User: The target is a sigma factor-like helix-turn-helix DNA-binding protein from Pseudomonadota, possibly a single domain of it: MGTQHEHEYRIEELERKVAGLQRQMSIQRAIQNKDRSEIQRRLRDLEIKAAVERGLPQKEVAKIYDLSAARVSQIYREARKKA

The starting binder is this nanobody, numbered sequentially rather than by an antibody scheme: QVQLVESGGGLVQAEGSLRLSCLVSGDFSSFYVLGWYRQAPGKQREFVARIFSLGATEYADSVRGRFTISKDNSKKTLYLQMGSLQPEDTAVYYCRLRSRGDYWGQGTQVTVSS

Computed backbone of the complex, before any changes:
Amino acid sequence: MGTQHEHEYRIEELERKVAGLQRQMSIQRAIQNKDRSEIQRRLRDLEIKAAVERGLPQKEVAKIYDLSAARVSQIYREARKKA
Amino acid sequence: QVQLVESGGGLVQAEGSLRLSCLVSGDFSSFYVLGWYRQAPGKQREFVARIFSLGATEYADSVRGRFTISKDNSKKTLYLQMGSLQPEDTAVYYCRLRSRGDYWGQGTQVTVSS
């Protein structure tokens, strides 16, 4: 029952399984990278909120953090809604 | 005032690693952003990586996954760990500190040979 045709079929099936696992690992890495980027952005935004609350003009915060003034304003408005 | 002194540059082969340091003298406690920029011959200075005072980080797409920025507040030092270096990473690397002021170091040369 270990004919050459049976071995070839099993090899092809294993190759398909390996390709599938490789795709799953790639997807998982992409999910992890996205989650880390979102965490970093949220932490930055908290710091920006704190800087505005300490009295820095939003225009100056925009220059310091390399963002548009509109984006700083948006970040601060969202923080005020939660308070 | 604030002075920034970079070190750790040098010549390294492709796929190699280097760690850059930036020693901050003066007021380290009031910065908002510390960062690394680089300038290759004939090109404009470009952003590489930055770290915010509370620890958030950002990277240029060209270095994401290969470079790691970090800081040690007790040593008043900013670091850039560079891995998987390629010839296109060859540049003068500058440390930058943003408080309400804007301060730059003198730069350290990184050269990656093939």

Where does it sit?

Reply: On a mostly helical surface. CDR2 meets target Q40, L43, R44, E47, Y65 and D66. CDR1 lies against target L56, I64 and Y65, while CDR3 reaches target L56, E60, K63 and I64. All structures and effects here come from computation, with no experimental measurement.

User: The first candidate changes R to D at position 50, A to L at 56 and S to P at 99. R50 forms a salt bridge with target D66, A56 rests on target L43 and R44, and S99 grazes target I64. What happens?

Reply: It is predicted to impair binding severely, and no reliable pose emerges. An acid facing target D66 could turn attraction into repulsion, though the other mutations may contribute. The starting design stays.

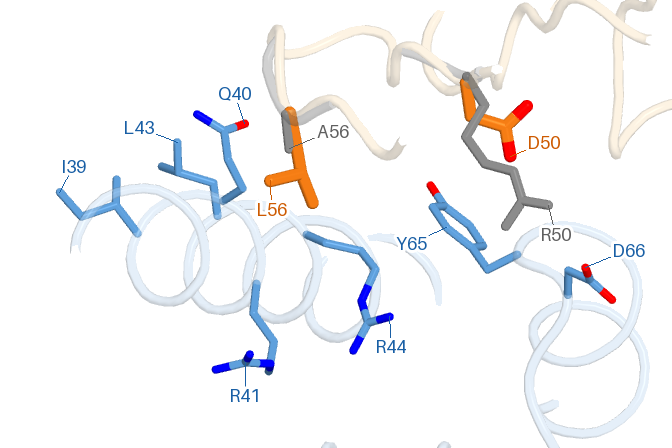
A56L and R50D overlaid on the earlier pose near target L43, R44 and D66, with old side chains gray, new ones orange and target residues blue. Each close-up shows one of several predicted models, with close polar atoms joined by dashes; some don't hold up in repeat predictions, and the text doesn't count them.

User: What about F to Y at position 28 and S to G at 29? Neither CDR1 residue has a lasting target contact.

Reply: This pair is predicted to improve binding, making it the best design so far. The new residues still make no steady contact, but binder F31 now lies against target E47, A50 and A51, while binder Y32 loses its packing on target L56, I64 and Y65. The loop probably rearranges, perhaps helped by glycine's flexibility.

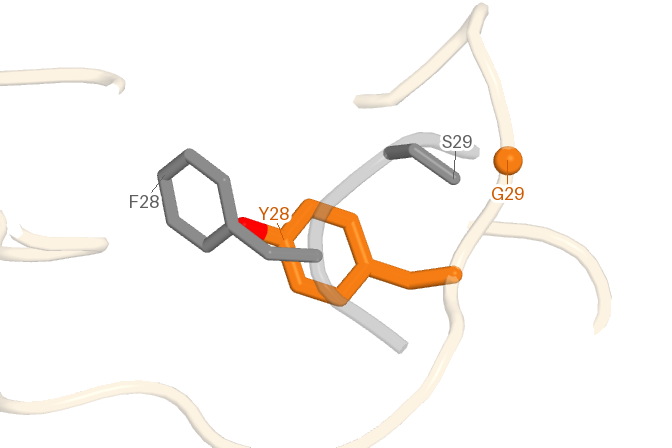
F28Y and S29G, with no target residue close enough to be drawn.

User: With those kept, take F to V at position 31, Y to M at 32 and L to I at 54. F31 touches target E47, A50, A51, R54 and L56. Y32 brushes target E47, I64 and Y65, and L54 packs and hydrogen-bonds with target E47.

Reply: These are predicted to be very harmful. V31 shifts to target L56, I64 and Y65, M32 stays marginal, and I54 keeps its hold on target E47 while adding L43. Losing position 31's contact with target R54 may matter, but the contacts give no clear explanation.

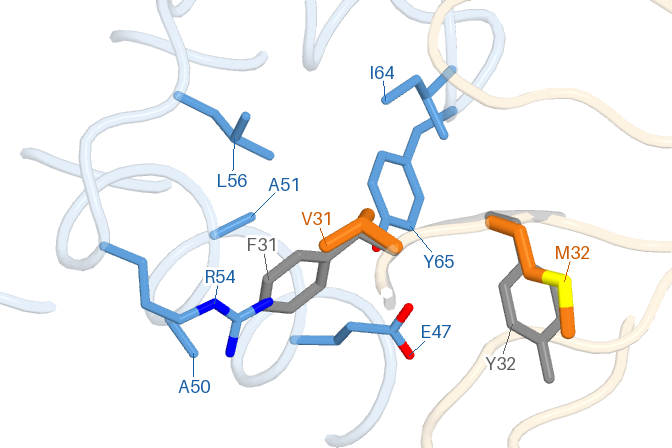
F31V and Y32M near target A51, R54, L56 and I64.

User: How about F to T at position 31, V to S at 33 and R to T at 98? F31 covers that same patch, V33 touches target I64 and Y65, and R98 contacts target I64 and D66 and hydrogen-bonds to the K63 backbone.

Reply: The combination is predicted to be helpful and becomes the best design so far. T31 hydrogen-bonds to target R54 and nestles against L56 and I64. S33 touches target I64, and T98 meets target K63 and I64. The backbones of binder G55 and A56 gain hydrogen bonds to target E47, while binder S53 loses one. Smaller side chains may let the loops settle closer, though no single mutation can be credited.

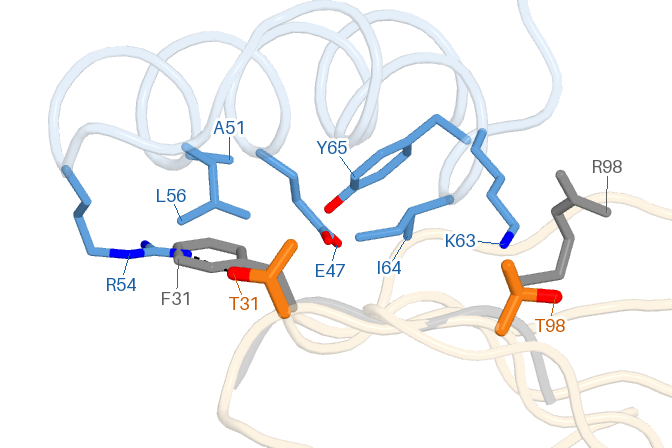
F31T and R98T near target R54, L56, K63 and I64.

User: Building on that, consider T to D at position 31, F to Q at 52 and D to K at 102. T31 holds target R54, L56 and I64, F52 lies on target R44 and Y65, and D102 skims target K63.

Reply: They are predicted to impair binding greatly. D31 gains a salt bridge with target R54 but leaves I64, Q52 keeps only target Y65, and K102 sits against the like-charged target K63. Binder E58 also loses its salt bridge with target R44. The new charge pair apparently cannot offset the lost packing.

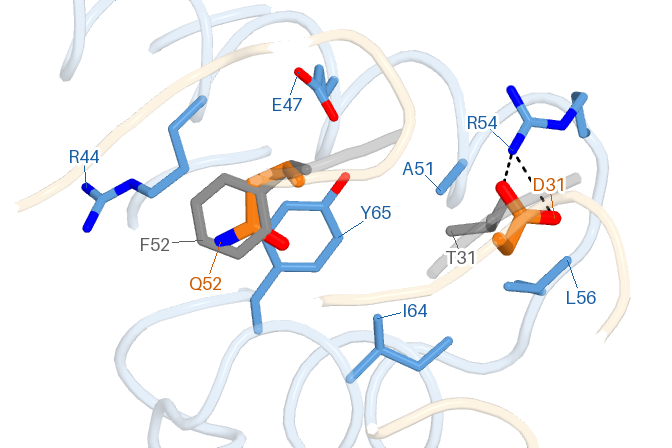
T31D and F52Q near target R44, R54 and Y65.

User: And S to L at position 33 with T to K at 57? S33 touches target I64, and T57 hydrogen-bonds to target Q40 through backbone and side chain.

Reply: That is predicted to be highly harmful. L33 moves to target Y65, K57 retains only the backbone bond, and binder G55 and A56 lose their bonds to target E47. Leucine's bulk may nudge CDR2 out of place.

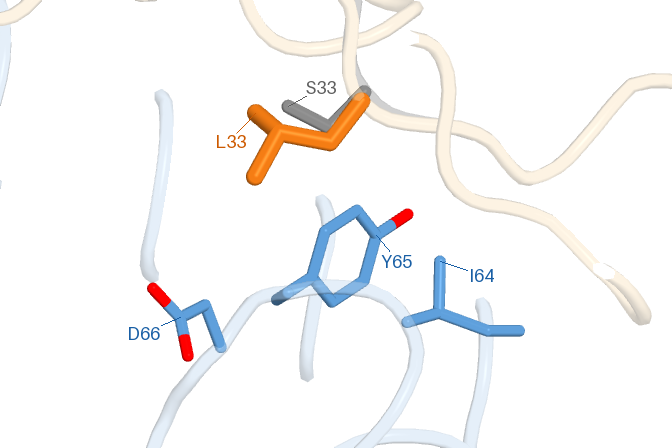
S33L near target I64, Y65 and D66.

User: Another candidate has G to N at position 55, T to Y at 57 and S to N at 99. G55's backbone bonds to target E47, T57 bonds to target Q40, and S99 grazes target I64.

Reply: These are predicted to be harmless, but bring no gain and are not kept. N55 and Y57 preserve the backbone bonds, Y57 leans on target Q40, and N99 remains peripheral. Binder T31 leaves target I64, and framework R64 loses a hydrogen bond to target S37. The backbone bonds probably matter more here than the side chains.

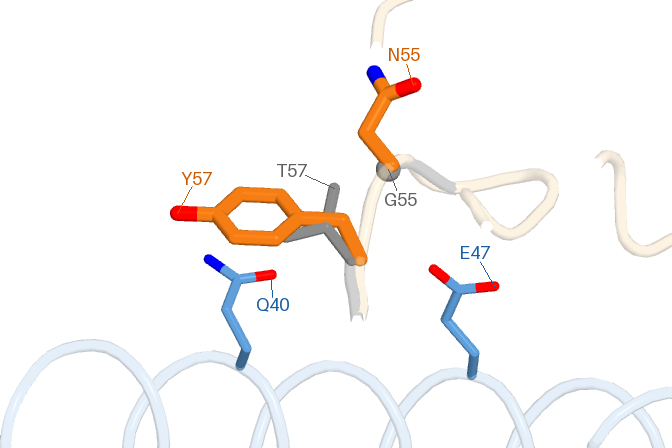
T57Y and G55N beside target Q40 and E47.

User: What of F to W at position 52, S to T at 53 and S to D at 99? F52 covers target R44 and Y65, S53 brushes target E47 and Y65, and S99 skims target I64.

Reply: Binding is predicted to stay about the same, so the best design so far stands. W52 keeps both contacts and hydrogen-bonds to the backbone of target I64, T53's backbone bonds to target E47, and D99 stays marginal. Binder E58 loses its bridge to target R44, so gains and losses may cancel.

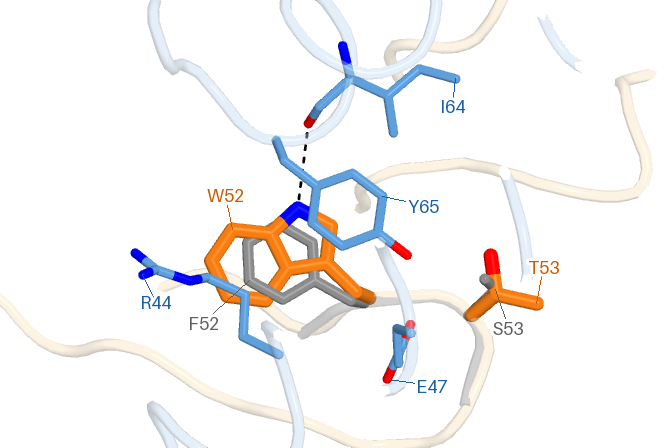
F52W and S53T near target R44, E47, I64 and Y65.

User: Suppose three starting residues return: G to S at position 29, S to V at 33 and T to R at 98. G29 has no steady contact, S33 touches target I64, and T98 touches target K63 and I64.

Reply: The reversal is predicted to impair binding. V33 and R98 recover contacts with target Y65 and the K63 backbone, respectively. However, binder Y32 retakes target L56, I64 and Y65, and T31 loses its hold on R54, L56 and I64. Threonine's placement therefore seems to depend on the surrounding loop residues.

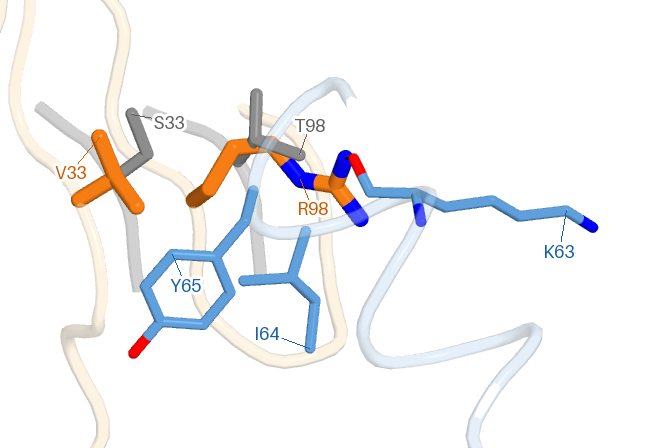
T98R and S33V near target K63, I64 and Y65.

User: Now take S to R at position 30, R to S at 50 and G to S at 55. S30 grazes target R54, R50 pairs with target D66, and G55 bonds to target E47.

Reply: This candidate is predicted to be very harmful. S55 keeps the backbone bond, but S50 loses target D66, and R30 puts positive charge beside target R54. Both electrostatic changes plausibly hurt.

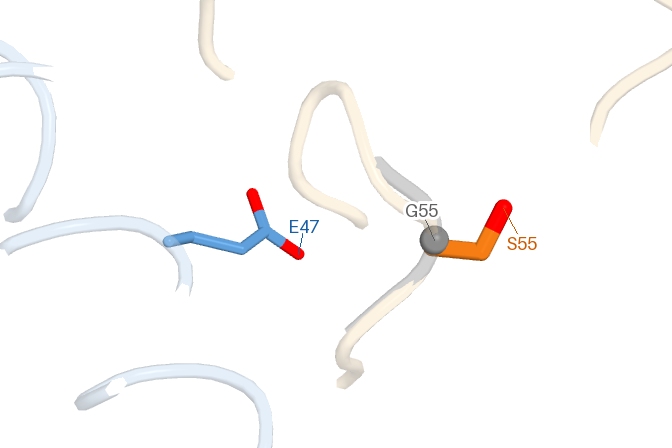
G55S beside target E47.

User: What about R to F at position 50 and D to Y at 102? R50 bridges to target D66, and D102 brushes target K63.

Reply: They are predicted to impair binding sharply, leaving no dependable pose. Phenylalanine cannot form the salt bridge, which is a likely cause.

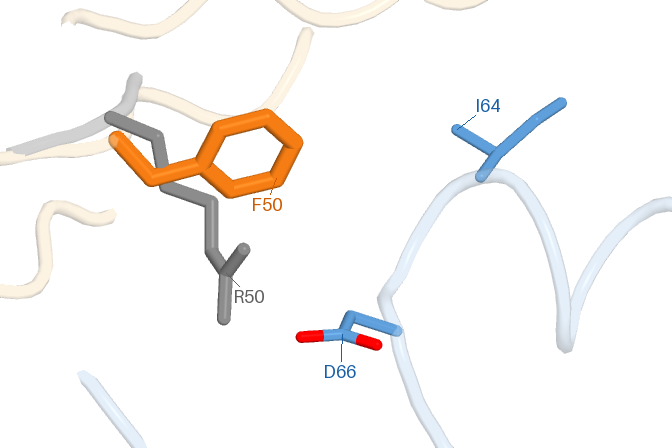
R50F overlaid on the earlier pose near target I64 and D66.

User: And R to H at position 50, G to R at 55 and T to I at 98? The old residues contact target D66, E47, and K63 with I64, respectively.

Reply: This set is predicted to be severely harmful, with an uncertain pose. Histidine is shorter than arginine and mostly neutral, so it probably pairs poorly with target D66.

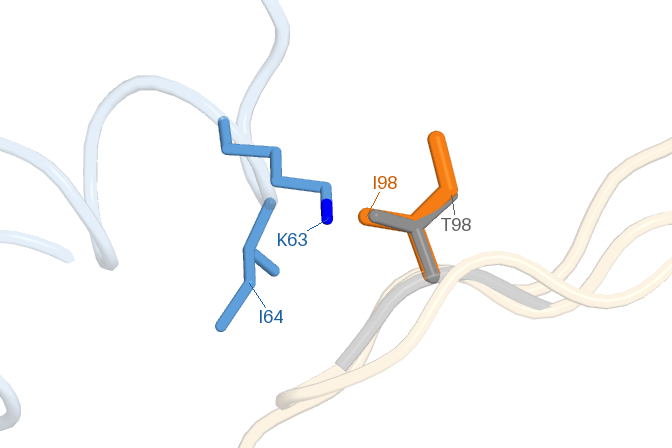
T98I overlaid on the earlier pose near target K63 and I64.

User: Consider R to Y at position 50, G to W at 101 and D to W at 102. R50 pairs with target D66, while the other two skim target K63.

Reply: These are predicted to impair binding greatly, and the model finds no convincing placement. The salt bridge's positive partner is gone, and two tryptophans may also distort CDR3.

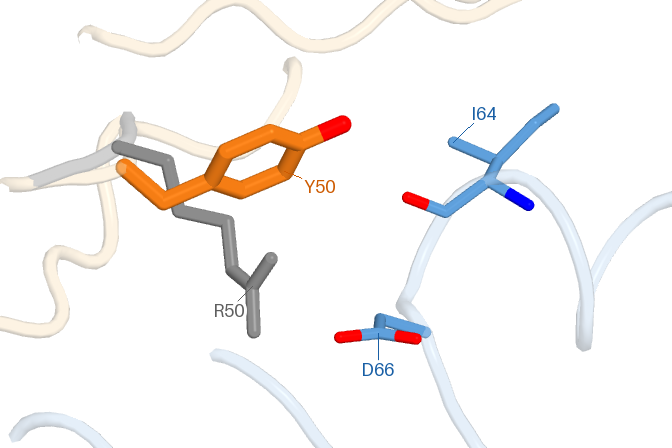
R50Y overlaid on the earlier pose near target I64 and D66.

User: How do S to D at position 33 and R to L at 100 fare? S33 rests on target I64, and R100 lightly touches target E60 and K63.

Reply: The pair is predicted to be very harmful and yields no reliable pose. Burying an acid against hydrophobic target I64 could be costly, as could removing a positive charge near target E60.

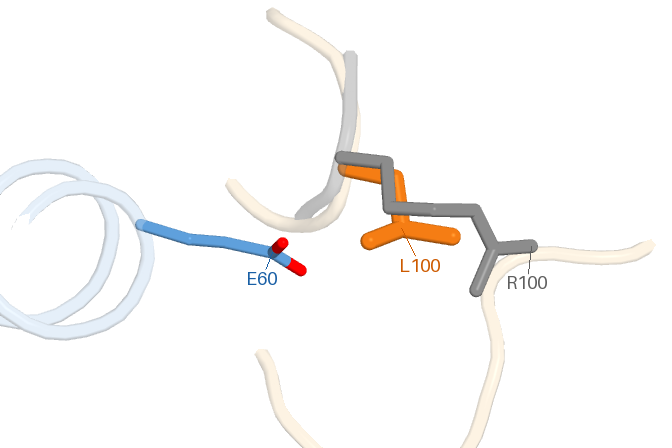
R100L overlaid on the earlier pose beside target E60.

User: What about S to I at position 33 with S to M at 53? S33 meets target I64, and S53 grazes target E47 and Y65.

Reply: This is predicted to impair binding heavily, with no trustworthy pose. Both side chains grow, so crowding is a reasonable guess.

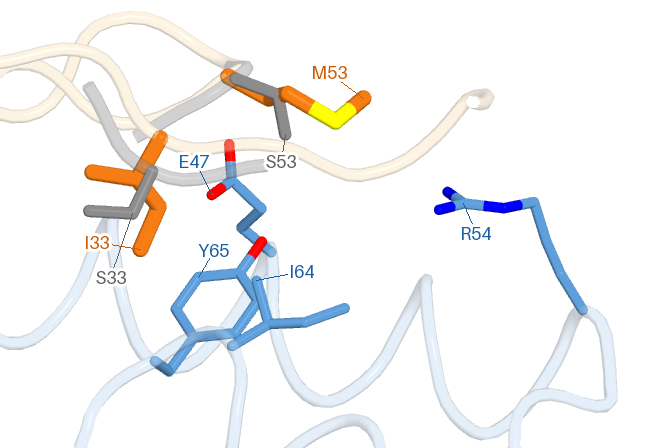
S33I and S53M near target E47, I64 and Y65.

User: Take S to Y at position 30, R to N at 50 and G to K at 101. S30 brushes target R54, R50 bridges to target D66, and G101 brushes target K63.

Reply: Together they are predicted to be highly harmful, and the pose is unresolved. Asparagine lacks arginine's charge and reach, and the lysine might repel target K63.

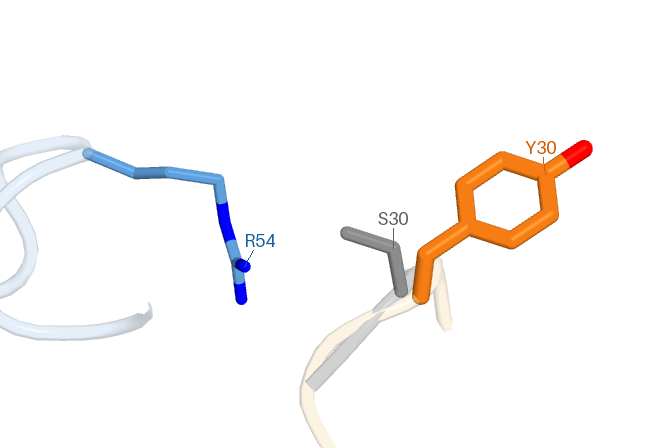
S30Y overlaid on the earlier pose beside target R54.

User: And F to V at position 52 with A to P at 56? F52 covers target R44 and Y65. A56 touches target L43 and R44, and its backbone bonds to E47.

Reply: They are predicted to impair binding markedly. V52 touches target E47 and Y65 but loses R44. P56 keeps its packing, but proline has no backbone NH to donate, and both it and binder G55 lack the bond to target E47. A regained bond from binder S53 apparently cannot compensate.

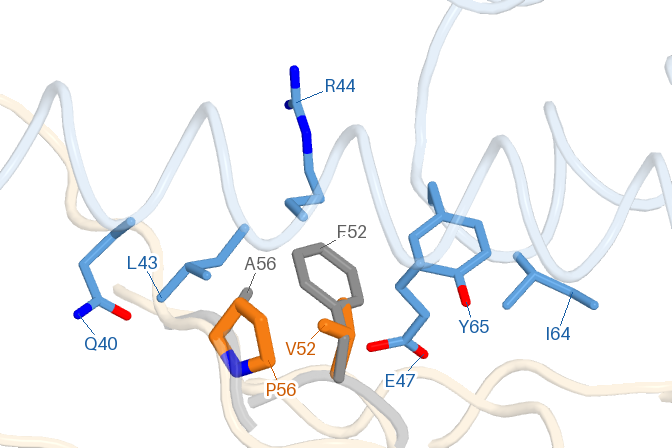
A56P and F52V near target L43, R44, E47 and Y65.

User: What of T to L at position 31, L to I at 54 and G to M at 55? T31 holds target R54, L56 and I64, and the other two bond to target E47 through their backbones.

Reply: These are predicted to be severely harmful, leaving no credible pose. Leucine cannot make threonine's hydrogen bond, and the CDR2 mutations might strain that loop.

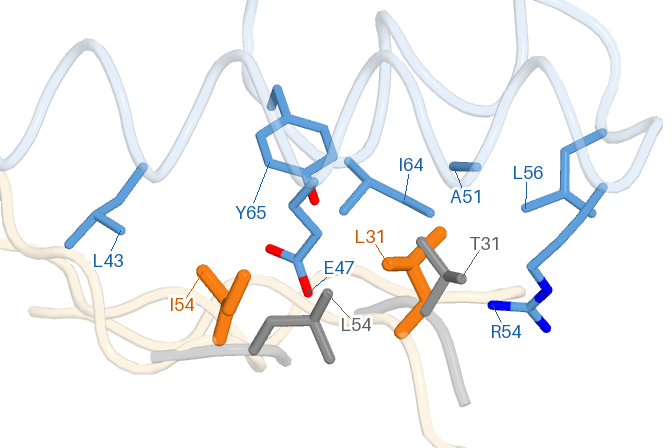
T31L and L54I near target E47, R54, L56 and I64.

User: How about T to F at position 31, T to A at 57 and E to N at 58? T31 bonds to target R54, T57 bonds to target Q40, and E58 pairs with target R44.

Reply: This candidate is predicted to impair binding greatly. F31 lies on target A50, A51, R54 and L56 without the hydrogen bond, A57 keeps only its backbone bond, and N58 loses contact. Shedding these polar interactions together probably explains the drop.

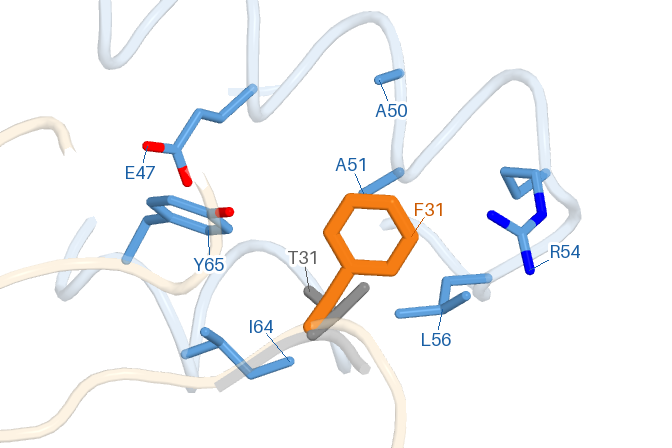
T31F near target A50, A51, R54 and L56.

User: Which design is best overall, and what does this target want?

Reply: The best carries Y28, G29, T31, S33 and T98. It is predicted to bind far better than the start, with moderate confidence in its interface: QVQLVESGGGLVQAEGSLRLSCLVSGDYGSTYSLGWYRQAPGKQREFVARIFSLGATEYADSVRGRFTISKDNSKKTLYLQMGSLQPEDTAVYYCRLTSRGDYWGQGTQVTVSS

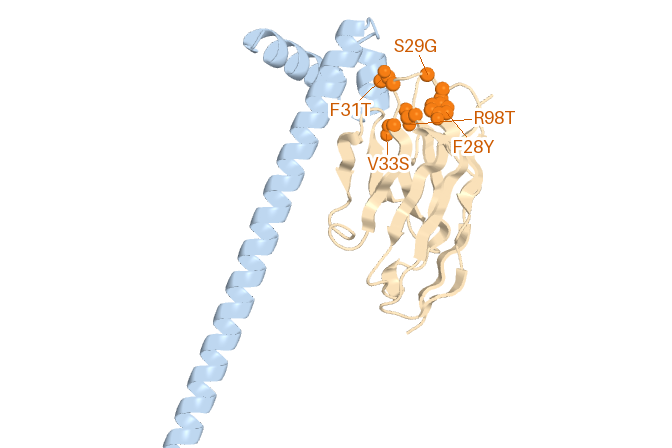
The final complex, with the target pale blue, the binder pale orange and side chains that differ from the start as orange spheres.

The predictions favor arginine at binder position 50, facing target D66, and an aromatic ring at 52, over target R44 and Y65. They favor a CDR2 backbone free to hydrogen-bond with target E47 from positions 54 to 56 and with target Q40 from 57. E58 pairs with target R44, though that bridge seems less essential. Around target I64, they prefer small polar residues: threonine at 31, which also bonds to target R54, serine at 33 and threonine at 98, probably supported by Y28 and G29.

They disfavor replacing R50, bulk or an acid at 33, proline at 56, and added positive charge near target R54 or K63. Since every candidate combines mutations, these preferences for individual positions remain inferences.